The binder covers a surface of strands and loops on the outer-membrane lipoprotein carrier protein of Vibrio cholerae serotype O1, where hydrophobic side chains lie among charged and polar ones. It is a helical minibinder of 94 residues that meets this surface mainly through helices 1 and 2.

Target sequence: APKDTLSERLAMSEGFSATFNQQVLSPEGKVILTGNGKVDIARPSLFRWETETPDENLLVSDGTTLWHFDPFVEQVTLYRAEEALEQTPFVLLTRNKASDWDAYHVEEKGDVFTLTPTALDSNQGRFQITISEKGVVQGFKVIEQDGQQSEFTFSKVKQQKPNASVFNYKVPKGVEVDDQRN

Starting binder sequence: DKFLRKKLEKLGERLINEADKISIGEVVYYFDYLLKLLADYLANKDIPELTKLAYKALETGDKSEIEKKLGKFDFEGIEIMKEIFLGLFKVKNR

All structures and outcomes below are predictions from a model, with no experimental test behind them. Each mutant makes one replacement in the binder and is compared with the baseline, the best design up to that point.

Problem: What follows from changing glycine 25 to phenylalanine in helix 2?

Solution: Predicted binding is essentially unchanged, so glycine stays. Gly25 only grazes target Ile32, whereas the ring rests against target Ser26, Lys30 and Ile32. The extra packing brings no evident benefit.

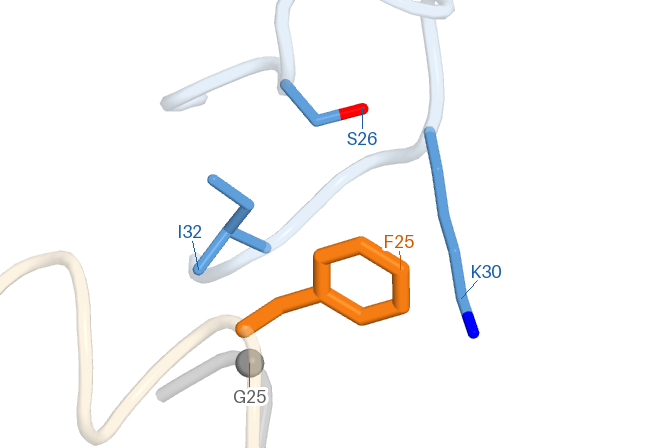
Glycine 25 to phenylalanine, with the old residue in gray, the new one in orange and target Ser26, Lys30 and Ile32 in blue. Dashes in these pictures mark polar contacts in a single prediction; the text follows the consensus of the predictions, so the two can differ.

Problem: How does proline 48 to isoleucine, in helix 3, fare?

Solution: Predicted binding is improved, and this mutant becomes the baseline. Proline hardly reaches target Asp146, but isoleucine packs against it, and binder Asn44 gains a hydrogen bond to target Gln145. The larger side chain, or release from proline's backbone constraint, may seat the helix better against this target loop.

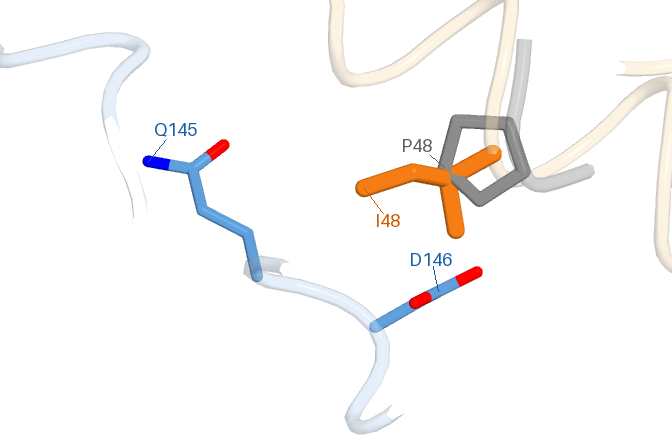
Proline 48 to isoleucine, with target Gln145 and Asp146.

Problem: What does asparagine 93 to arginine do in helix 5?

Solution: The replacement is predicted to be harmless, but offers no gain and is not kept. Neither residue makes lasting contact with the target, so the added charge has no apparent partner there.

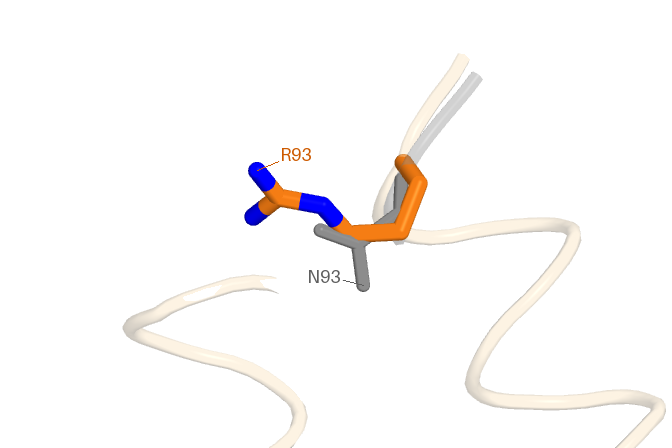
Asparagine 93 to arginine, with no target residue near enough to show.

Problem: In helix 2, what is the effect of tyrosine 30 to arginine?

Solution: Predicted binding is slightly improved, and Arg30 is carried forward. Tyrosine packs against target Leu33 and Asp55 and hydrogen-bonds to the latter. Arginine trades these contacts for a salt bridge to Asp55, which also pairs with binder Arg14, while binder Glu26 picks up packing on Leu33. Charge pairing plausibly outweighs the lost ring by a small margin.

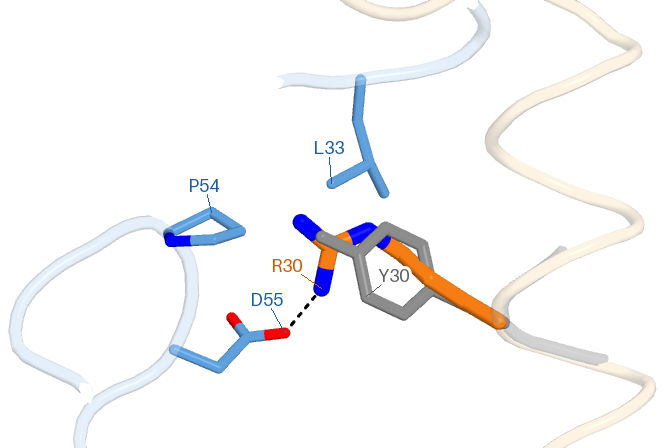
Tyrosine 30 to arginine, with target Leu33, Pro54 and Asp55.

Problem: How does the design respond to glycine 77 to alanine in helix 5?

Solution: This replacement is predicted to be harmful, and the baseline stands. Neither residue steadily touches the target. Elsewhere, binder Glu26 leaves target Leu33 and binder Asn44 loses its hydrogen bond to target Gln145, although binder Lys45 gains packing on target Asn123. The added methyl group may shift the binder's fold, but no direct contact explains the result.

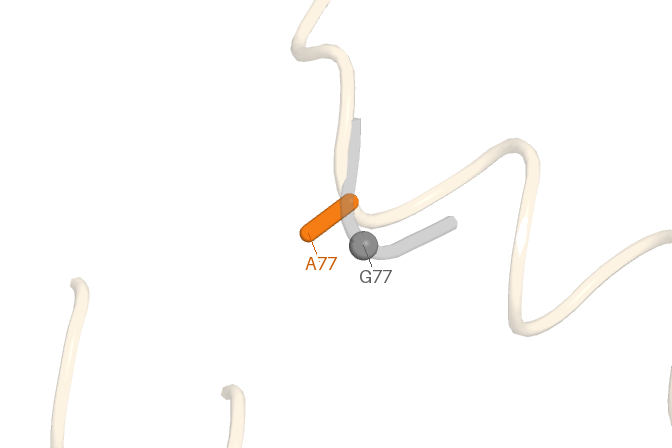
Glycine 77 to alanine, with no target residue close enough to draw.

Problem: What comes of arginine 14 to tyrosine in helix 1?

Solution: Predicted binding is slightly reduced, so arginine remains. Tyrosine still lies against target Phe72 but cannot form arginine's salt bridge to target Asp55. Binder Lys10 also loses its hydrogen bond to the Phe72 backbone, and binder Leu11 its packing on that residue, suggesting that the bulky ring unsettles its neighbors.

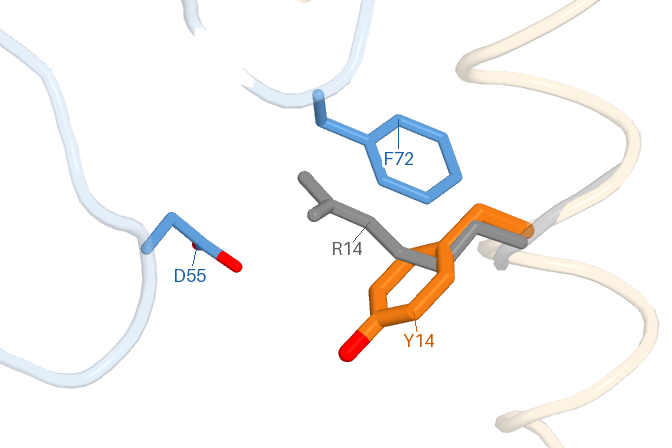
Arginine 14 to tyrosine, with target Asp55 and Phe72.

Problem: What happens when aspartate 32 to lysine reverses a charge in helix 2?

Solution: The reversal is predicted to be helpful and joins the baseline. Aspartate has no stable target contact, whereas lysine forms salt bridges with target Glu144 and Asp146 and a hydrogen bond with target Gln148. A long, positive side chain appears to suit this acidic patch in both reach and charge.

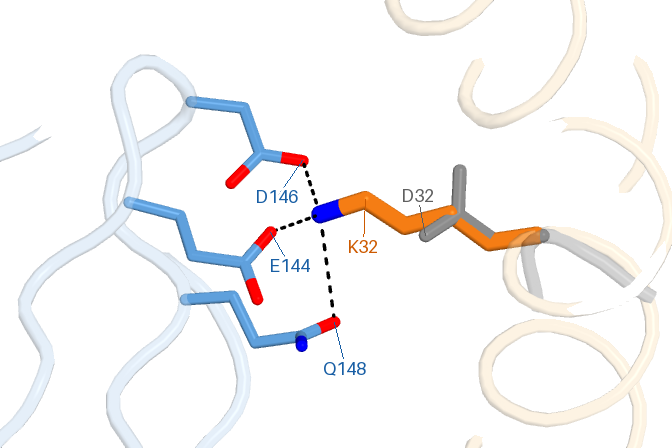
Aspartate 32 to lysine, with target Glu144, Asp146 and Gln148.

Problem: How does serine 23 to methionine, in a binder loop, compare?

Solution: It leaves predicted binding about unchanged and is set aside. Serine brushes target Ile32, and methionine merely brushes target Lys30, apparently finding nowhere to bury its longer side chain. Binder Phe3 gains packing on target Glu176, while binder Glu26 loses contact with target Leu33.

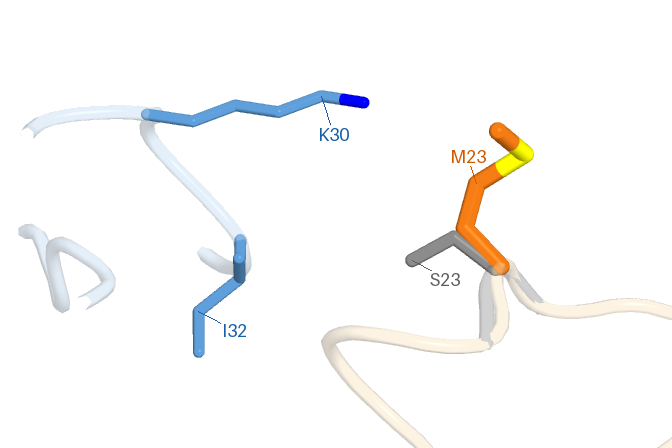
Serine 23 to methionine, with target Lys30 and Ile32.

Problem: What is the result of tyrosine 33 to glutamate in helix 2?

Solution: With predicted binding roughly unchanged, the baseline keeps tyrosine. The ring only skims target His68, so there is little contact to lose. Glutamate sits near the like charge of target Glu144, but binder Asp1 moves away from target Asp178 and binder Phe3 gains packing on target Glu176. These effects may offset one another.

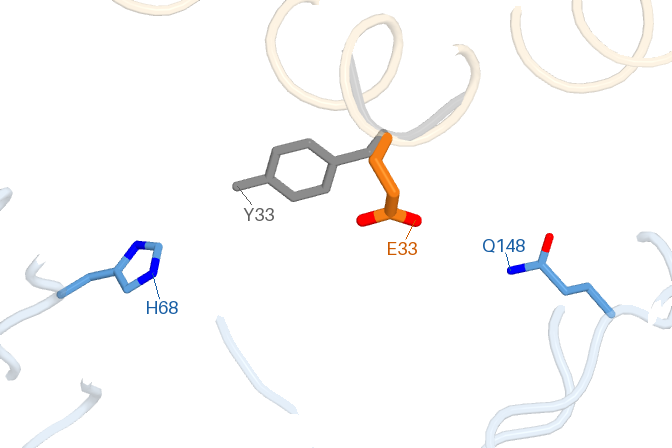
Tyrosine 33 to glutamate, with target His68 and Gln148.

Problem: Where does glycine 25 to aspartate, in helix 2, leave the design?

Solution: Predicted binding is much the same, and the mutant is not adopted. Where glycine scarcely meets target Ile32, aspartate packs against it and forms a salt bridge with target Lys30. Binder Glu26 also takes over from binder Tyr29 on Ile32. The new charge pair may only repay the cost of displacing water.

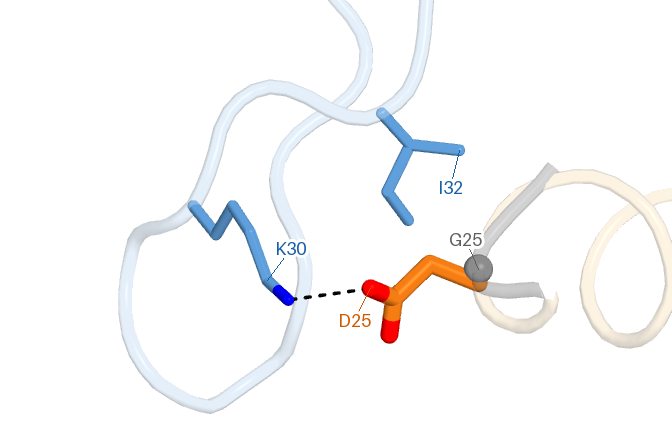
Glycine 25 to aspartate, with target Lys30 and Ile32.

Problem: In helix 1, what does lysine 10 to tyrosine do?

Solution: The swap is predicted to be harmless, without an advantage, so lysine stays. Tyrosine gives up the hydrogen bond to the backbone of target Phe72, packs on that residue instead and keeps contact with target Val73. Binder Lys6 gains packing on Val73 and a hydrogen bond to its backbone, which may compensate. Farther off, binder Lys32 loses its hydrogen bond to target Gln148.

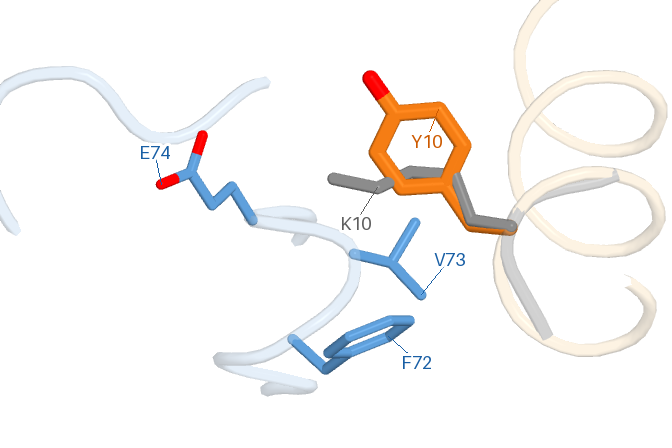
Lysine 10 to tyrosine, with target Phe72, Val73 and Glu74.

Problem: How does lysine 32 to glycine, in helix 2, turn out?

Solution: Predicted binding is reduced, and Lys32 is retained. Glycine forfeits the salt bridges to target Glu144 and Asp146 and the hydrogen bond to target Gln148. Binder Leu11 and Tyr29 also lose packing on target Phe72 and Ile32, respectively, and binder Glu18 approaches the like charge of target Asp55. Since both glycine and aspartate trail lysine, its charge pairing probably matters, though glycine may also loosen the helix.

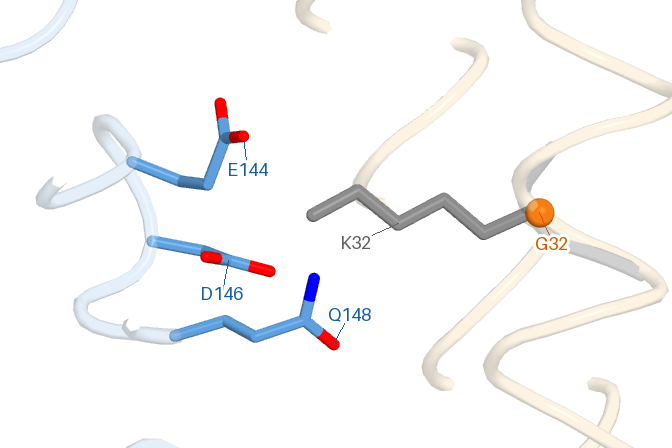
Lysine 32 to glycine, with target Glu144, Asp146 and Gln148.

Problem: What about arginine 14 to asparagine in helix 1?

Solution: Predicted binding is effectively unchanged, and the baseline holds. Asparagine keeps contact with target Phe72 but loses the salt bridge to target Asp55. Binder Lys10 slips off target Val73, and binder Lys32 loses its hydrogen bond to target Gln148. Asparagine and tyrosine both lack the bridge, so tyrosine's slight penalty more likely reflects its bulk.

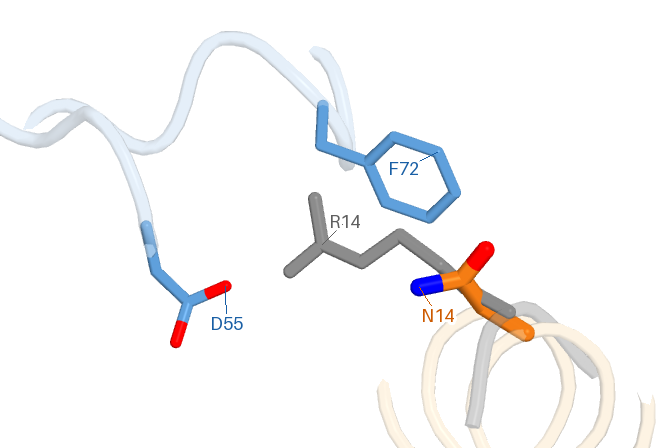
Arginine 14 to asparagine, with target Asp55 and Phe72.

Problem: What effect does phenylalanine 3 to asparagine have in helix 1?

Solution: This replacement is predicted to be harmless but no better, and phenylalanine stays. Packing on target Gln75 and Val177 disappears, as does the hydrogen bond from binder Lys32 to target Gln148. Asparagine preserves the backbone hydrogen bond to Gln75 and packing on target Asp178, which may be enough here.

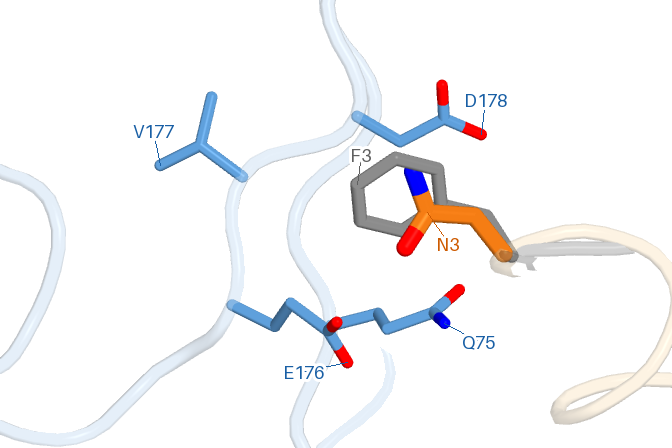
Phenylalanine 3 to asparagine, with target Gln75, Glu176, Val177 and Asp178.

The best design overall combines proline 48 to isoleucine, tyrosine 30 to arginine and aspartate 32 to lysine. Its predicted binding is greatly improved over the start, and its interface is modelled with confidence.

Final binder sequence: DKFLRKKLEKLGERLINEADKISIGEVVYRFKYLLKLLADYLANKDIIELTKLAYKALETGDKSEIEKKLGKFDFEGIEIMKEIFLGLFKVKNR

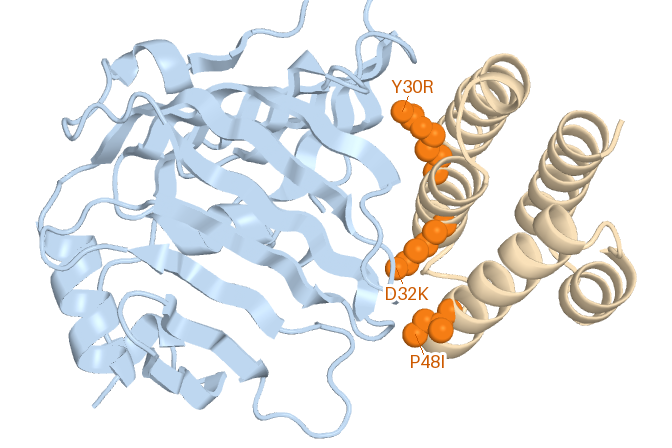
The final complex, with the target in pale blue, the binder in pale orange and the side chains that differ from the start as orange spheres.

For this target, the predictions favor long, positive side chains on binder helix 2: lysine at position 32, facing target Glu144 and Asp146, and by a smaller margin arginine at position 30, facing target Asp55. They also favor isoleucine over proline at binder position 48, against target Asp146. Binder Leu11 and Tyr29 supply hydrophobic packing around target Phe72 and Leu33, respectively, and binder Lys6 and Lys36 pair with target glutamates, although no mutant probes these positions.

Binder positions 3, 10, 23, 25, 33 and 93 tolerate the replacements tried without a predicted gain, even when new contacts form. The choices to avoid in the binder, according to the predictions, are aspartate or glycine at position 32, alanine in place of Gly77 and, more mildly, tyrosine at position 14, where either arginine or asparagine serves.